Antibody design against a YgiT-type zinc finger

The target is a YgiT-type zinc finger from Cytophagales.

Target sequence: MNWPNDTLLETHVRYILDMNGQLYVFENVPARVNLTTDEQFFTPATVRRIQQIALSAKPPTQTIQVGLYEWGNAA

Starting antibody Fv, numbered sequentially along each chain: VH: EVKLVESGEGLVKPGGSLKLSCAASGFTFSNSIMSWVRQTPEKRLDWVAYIKQDGSEKYYADTVKGRFTISRDNARNTLYLQMSSLKSEDTAMYYCTREPPSQTDKIFYVWGTGTTVTVSS VL: DIVMTQSQKFMSTSVGDRVSVTCKASQNINNLLAWYQQKSGQSPKVVIYSASNRLSGVPDRFTGSGSGTDFTLTISNVQSEDLAEYFCHQYYSDPTTFGGGTKLEIK

All structures and binding outcomes here are computed predictions, with no experiments behind them.

Q: Could heavy-chain D105N with light-chain Y49I and L55T give a tighter predicted hold than the starting design?

A: No, a looser one. Originally, Asp105 hydrogen-bonds to target Thr11 and His12, Tyr49 lies against target Leu9 and Glu10, and Leu55 meets target Trp3 and Thr7. The variant has no reliable pose, so the responsible swap is unknown.

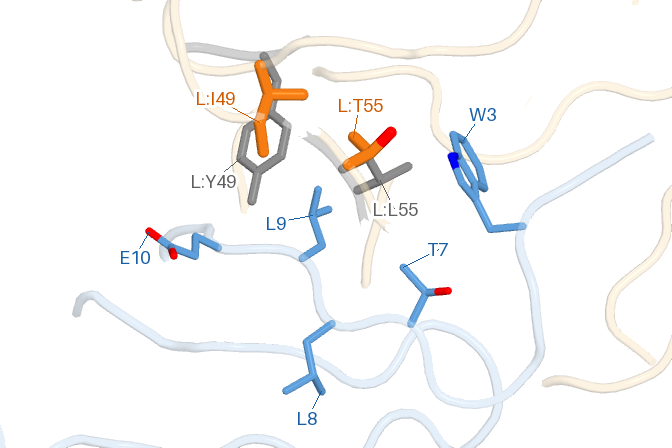
Light-chain Y49I and L55T overlaid on the earlier pose near target Trp3, Thr7, Leu9 and Glu10, with old side chains gray, new ones orange and target residues blue. The close-ups each come from a single predicted structure, whose polar contacts are dashed; only those that persist from model to model count as bonds in the text.

Q: Is heavy-chain D105W and Y109I with light-chain L55F a predicted upgrade?

A: No, a large downgrade, with no dependable pose. Tryptophan cannot mimic Asp105's small polar group, and isoleucine removes the ring that rests on target Leu35. Either could matter, as could Phe55.

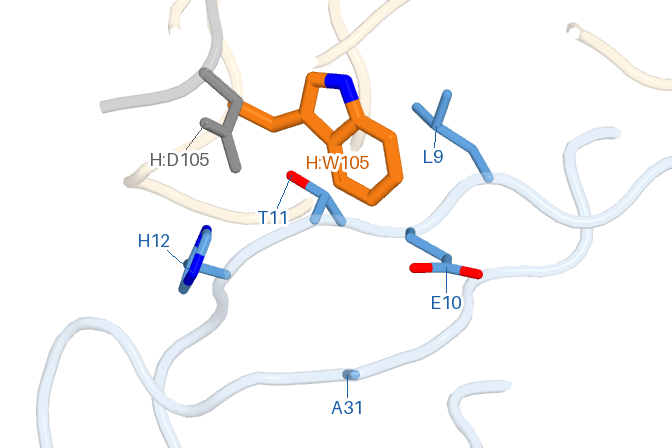
Heavy-chain D105W overlaid on the earlier pose near target Thr11 and His12.

Q: Is heavy-chain P101K predicted to bind better, worse or the same?

A: Much better, and it becomes the running best. Pro101 sat against target Val33, whereas Lys101 lies against target Asp38. Opposite charges may help, though no salt bridge appears, as may a freer CDR-H3 backbone. Heavy-chain Arg98 gains a hydrogen bond to target Thr36's backbone and Ser102 gains one to target Thr11, while Ser102 and Asp105 lose theirs to target His12.

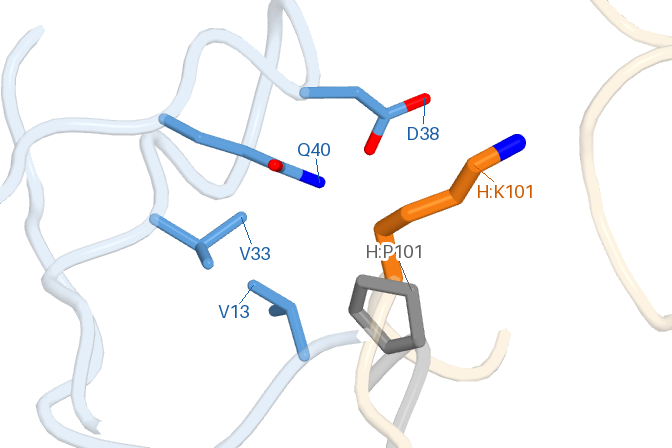
Heavy-chain P101K with target Val33 and Asp38.

Q: True or false: heavy-chain T104D with light-chain L55R and S56N costs some predicted binding.

A: True, binding is lost. Asp104 keeps threonine's hydrogen bonds to target Thr11 and His12 and adds one to the latter's backbone. Asn56 settles against target Thr7, while Arg55, like leucine, only grazes the target. Heavy-chain Arg98 loses its bond to target Thr36, which may offset the gains.

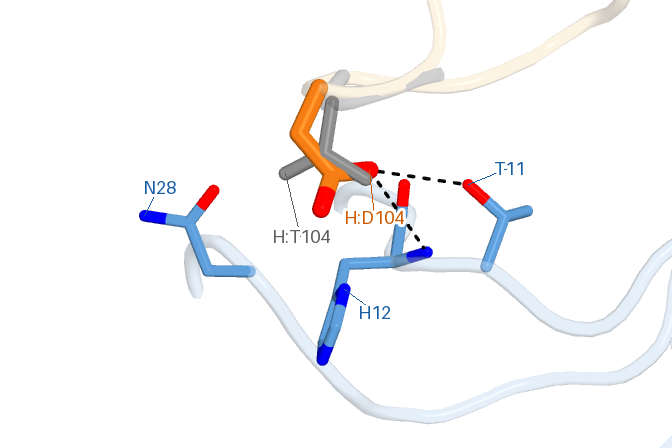
Heavy-chain T104D with target Thr11 and His12.

Q: True or false: heavy-chain S102N and Q103H with light-chain L55D change predicted binding very little.

A: False; it deteriorates sharply, and the pose is uncertain. In the running best, Ser102 bonds to target Thr11, and Gln103 bonds to target Glu27 and the backbones of target His12, Arg14 and Asn28. Histidine may not reproduce that network, but it is not tested alone.

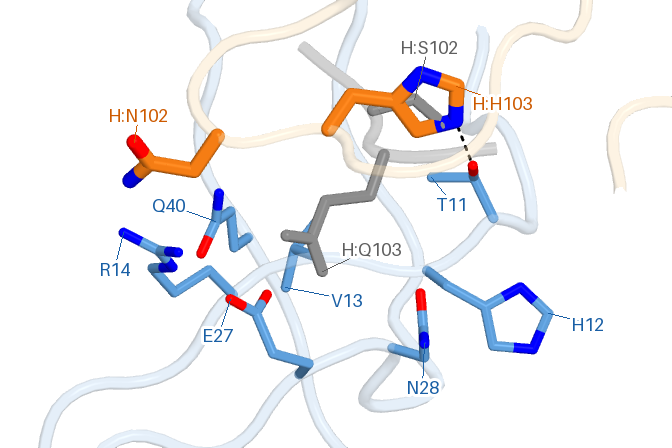
Heavy-chain Q103H and S102N with target Thr11, His12, Arg14, Glu27 and Asn28.

Q: Does light-chain S56Q strengthen the predicted hold?

A: No, binding stays roughly where it was, and the swap is not kept. The longer glutamine rests against target Thr7, which serine only brushed, but that contact apparently adds little.

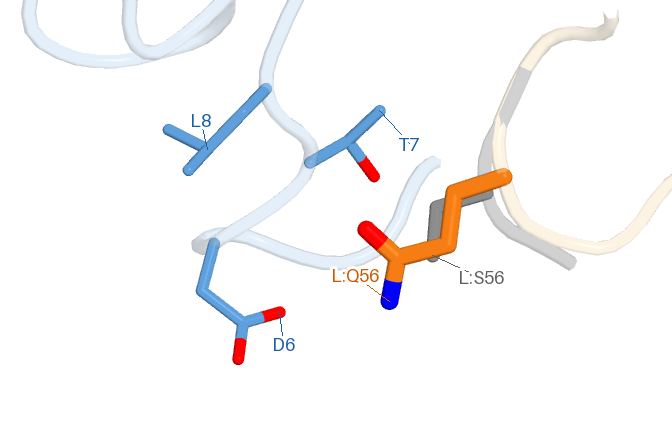
Light-chain S56Q with target Asp6, Thr7 and Leu8.

Q: Could heavy-chain S102W and D105T with light-chain Y49P tighten the predicted hold?

A: No, it is far looser, with no trustworthy pose. Both heavy-chain swaps replace hydrogen-bond partners of target Thr11. Tryptophan may crowd that spot, and proline removes the ring lying on target Leu9 and may distort the framework.

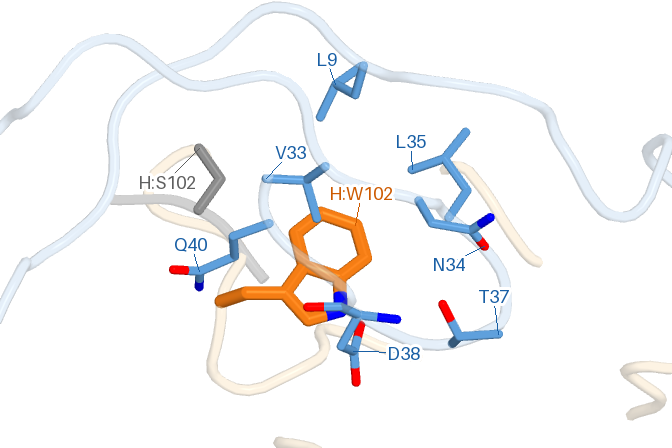
Heavy-chain S102W overlaid on the earlier pose near target Val33, Leu35 and Asp38.

Q: Is heavy-chain G26Y and T104I with light-chain Y49F a predicted upgrade?

A: No, a steep downgrade. Ile104 still touches target His12 but loses the hydrogen bonds to it and Thr11. Phe49 stays on target Leu9 but loses the bond to target Glu10's backbone. Position 26 only skims target Thr36 either way. The two missing hydroxyls are plausible causes, though Arg98 also lets go of target Thr36.

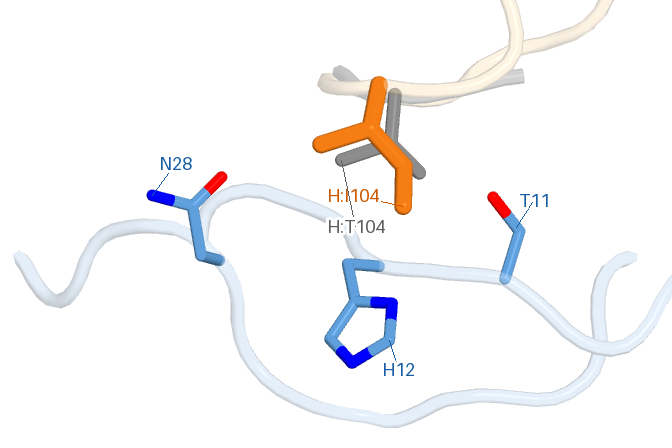
Heavy-chain T104I with target Thr11 and His12.

Q: Is heavy-chain T104G with light-chain Y49R and N53E predicted to be better, worse or the same?

A: Much worse, and the model cannot place it confidently. Glycine removes Thr104's hydrogen-bonding side chain, and arginine replaces the ring on target Leu9. Glu53 puts a negative charge near target Glu10, which could repel it.

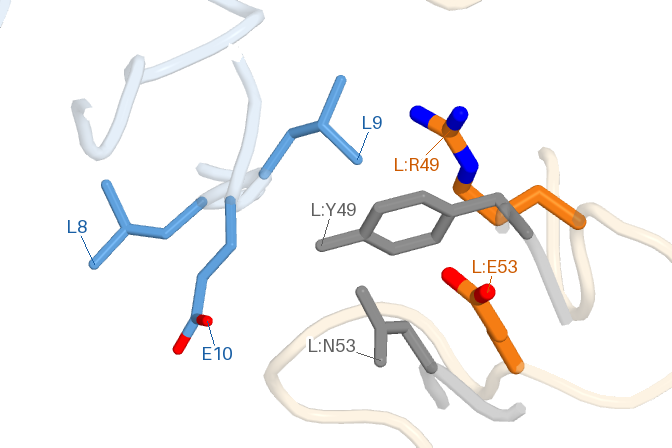
Light-chain Y49R and N53E with target Leu8, Leu9 and Glu10.

Q: True or false: heavy-chain K106N and V110M with light-chain S56Q cost some predicted binding.

A: False; the design gains binding and becomes the running best. Val110 had no lasting contact, but the longer Met110 reaches target Trp3 and Thr36, and Arg98 now nestles against that threonine too. Gln56 meets target Thr7, which alone made little difference. Methionine is the likeliest contributor, although Asn106, with no stable contact, could act indirectly.

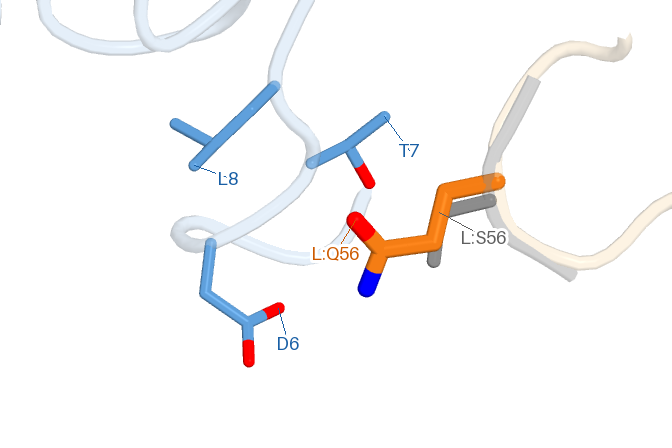
Light-chain S56Q with target Asp6, Thr7 and Leu8.

Q: True or false: heavy-chain E99Y changes predicted binding very little.

A: False; it deteriorates greatly. Neither side chain holds a contact with the target, yet heavy-chain Arg98 and Met110 both lose target Thr36. Glu99 may support the loop shape that positions them.

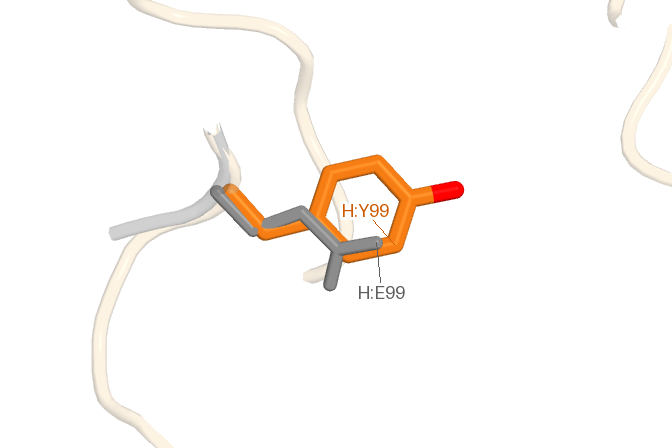
Heavy-chain E99Y, with no target residue close enough to draw.

Q: Do heavy-chain N31T, D105G and Y109F strengthen the predicted hold?

A: No, it gets much weaker. Gly105 gives up aspartate's hydrogen bond to target Thr11, a plausible cause. Phe109 keeps target Leu35 but trades target Trp3 for Leu9, while position 31 remains at the fringe of target Asp38.

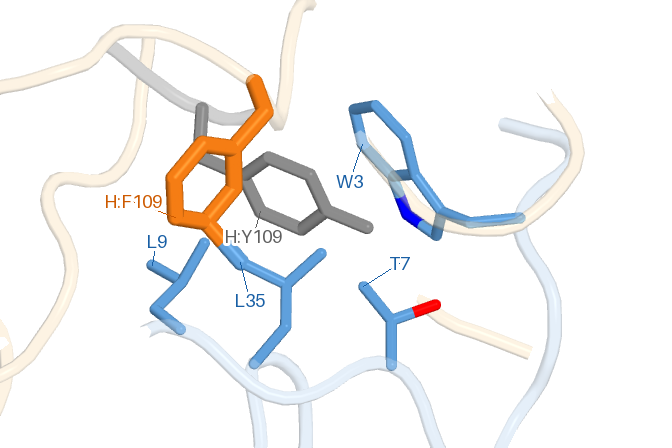
Heavy-chain Y109F with target Trp3, Leu9 and Leu35.

Q: Could heavy-chain S102N and D105T with light-chain L55M tighten the predicted hold?

A: No, it is much looser. Thr105 still bonds to target Thr11, but Asn102 leaves it, and position 55 moves from target Thr7 to Trp3. The whole pose shifts, and Arg98 loses its bonds to the backbones of target Leu35 and Thr36. New contacts elsewhere apparently cannot compensate.

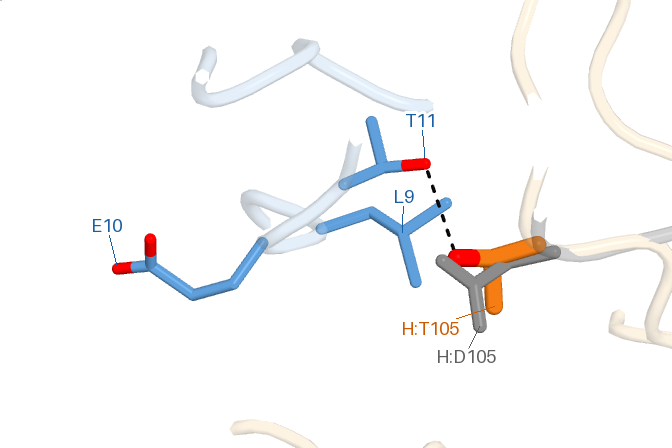
Heavy-chain D105T with target Leu9, Glu10 and Thr11.

Q: Are light-chain I29V, L32K and N53R together a predicted upgrade?

A: Yes, an upgrade, and the new running best. Asn53 hardly reached target Glu10, whereas the long, positive Arg53 forms a salt bridge with it. Positions 29 and 32 make no consistent contact before or after, so the bridge is the likely reason, though it is not isolated.

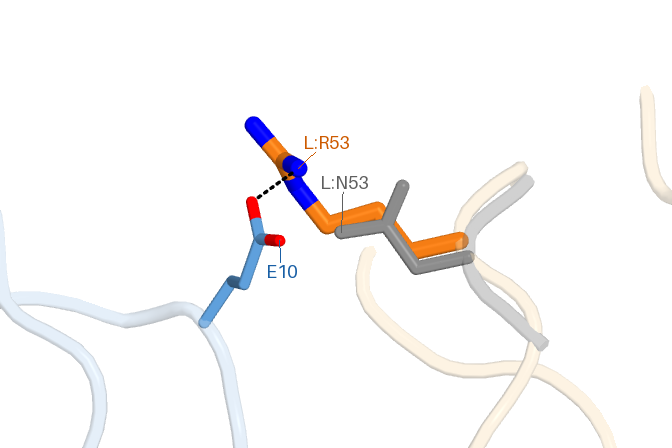
Light-chain N53R with target Glu10.

Q: Are heavy-chain N31S, K101P and M110V predicted to make binding better, worse or the same?

A: Far worse. Pro101 touches target Val33 and Asp38 but has no charge, Val110 falls short of target Trp3 and Thr36, and Arg98 loses that threonine as well. Position 31 still only brushes target Asp38. This fits the earlier gains with Lys101 and Met110, without separating them.

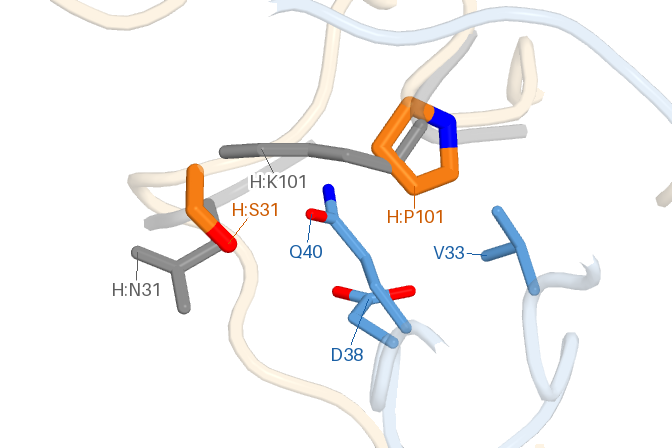
Heavy-chain K101P and N31S with target Val33, Asp38 and Gln40.

Q: True or false: heavy-chain R98Y and Q103L with light-chain L55Y cost some predicted binding.

A: True, a great deal is lost, and no convincing pose emerges. Tyrosine cannot form Arg98's salt bridge with target Asp38, and leucine lacks Gln103's hydrogen-bonding amide. Leu55 was only marginally involved, so the heavy-chain swaps are the stronger suspects.

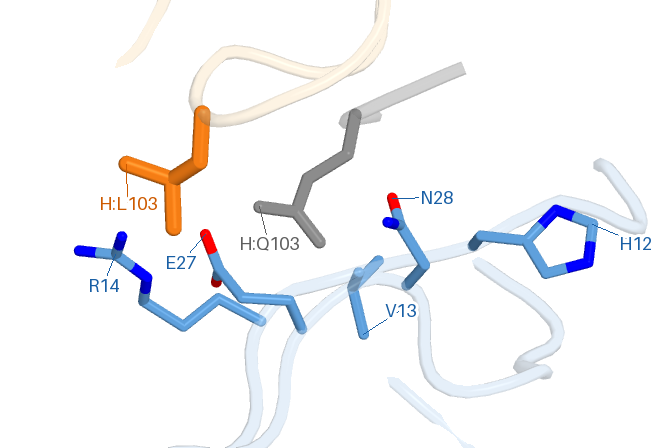
Heavy-chain Q103L overlaid on the earlier pose near target His12, Arg14, Glu27 and Asn28.

Q: True or false: heavy-chain S102G changes predicted binding very little.

A: False; it deteriorates severely, leaving the pose in doubt. Glycine removes the side chain that touches and hydrogen-bonds to target Thr11, and may also make the loop too flexible. This lone swap shows that the model depends heavily on Ser102.

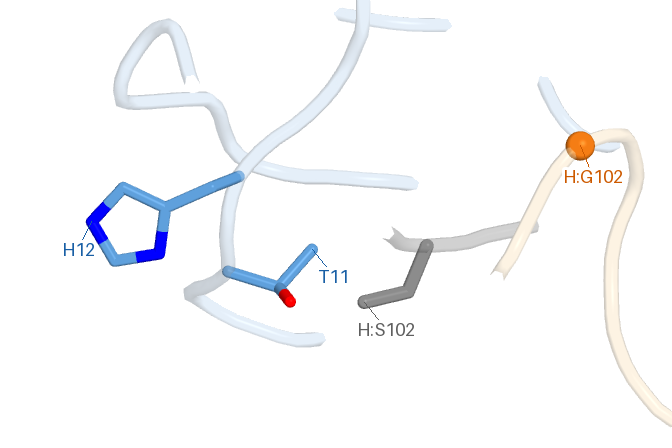
Heavy-chain S102G overlaid on the earlier pose near target Thr11 and His12.

The overall best carries heavy-chain P101K, K106N and V110M and light-chain I29V, L32K, N53R and S56Q. It is predicted to bind far better than the start, with a confidently modelled interface.

Final sequence: VH: EVKLVESGEGLVKPGGSLKLSCAASGFTFSNSIMSWVRQTPEKRLDWVAYIKQDGSEKYYADTVKGRFTISRDNARNTLYLQMSSLKSEDTAMYYCTREPKSQTDNIFYMWGTGTTVTVSS VL: DIVMTQSQKFMSTSVGDRVSVTCKASQNVNNKLAWYQQKSGQSPKVVIYSASRRLQGVPDRFTGSGSGTDFTLTISNVQSEDLAEYFCHQYYSDPTTFGGGTKLEIK

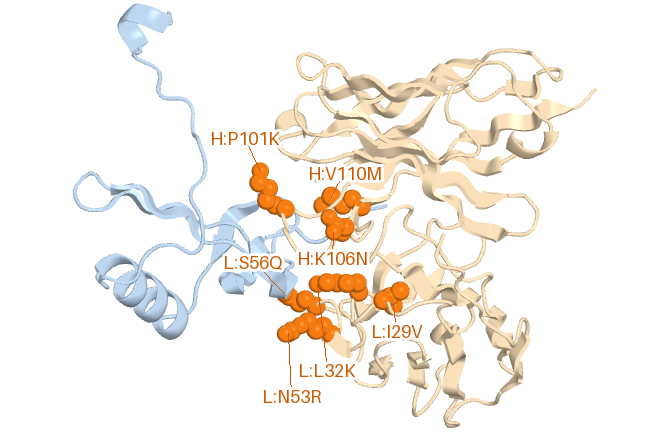
The final complex, target pale blue and binder pale orange, with side chains changed from the start as orange spheres.

The predictions favor positive side chains facing the target's acids: heavy-chain Arg98 and Lys101 at target Asp38, and light-chain Arg53 at target Glu10. Along target Thr11 and His12, they favor small hydrogen-bonding residues, heavy-chain Ser102, Thr104 and Asp105, with Gln103 reaching on to target Arg14, Glu27 and Asn28. Target Trp3, Leu9 and Leu35 suit nonpolar surfaces, supplied by heavy-chain Pro100, Tyr109 and Met110 and light-chain Tyr49.

Single swaps argue against proline at heavy-chain 101, glycine at 102 and tyrosine at 99. Combined swaps suggest, less firmly, avoiding bulky or nonpolar residues at heavy-chain 102 to 105, replacements for light-chain Tyr49, and changes that pull heavy-chain Arg98 away from target Thr36.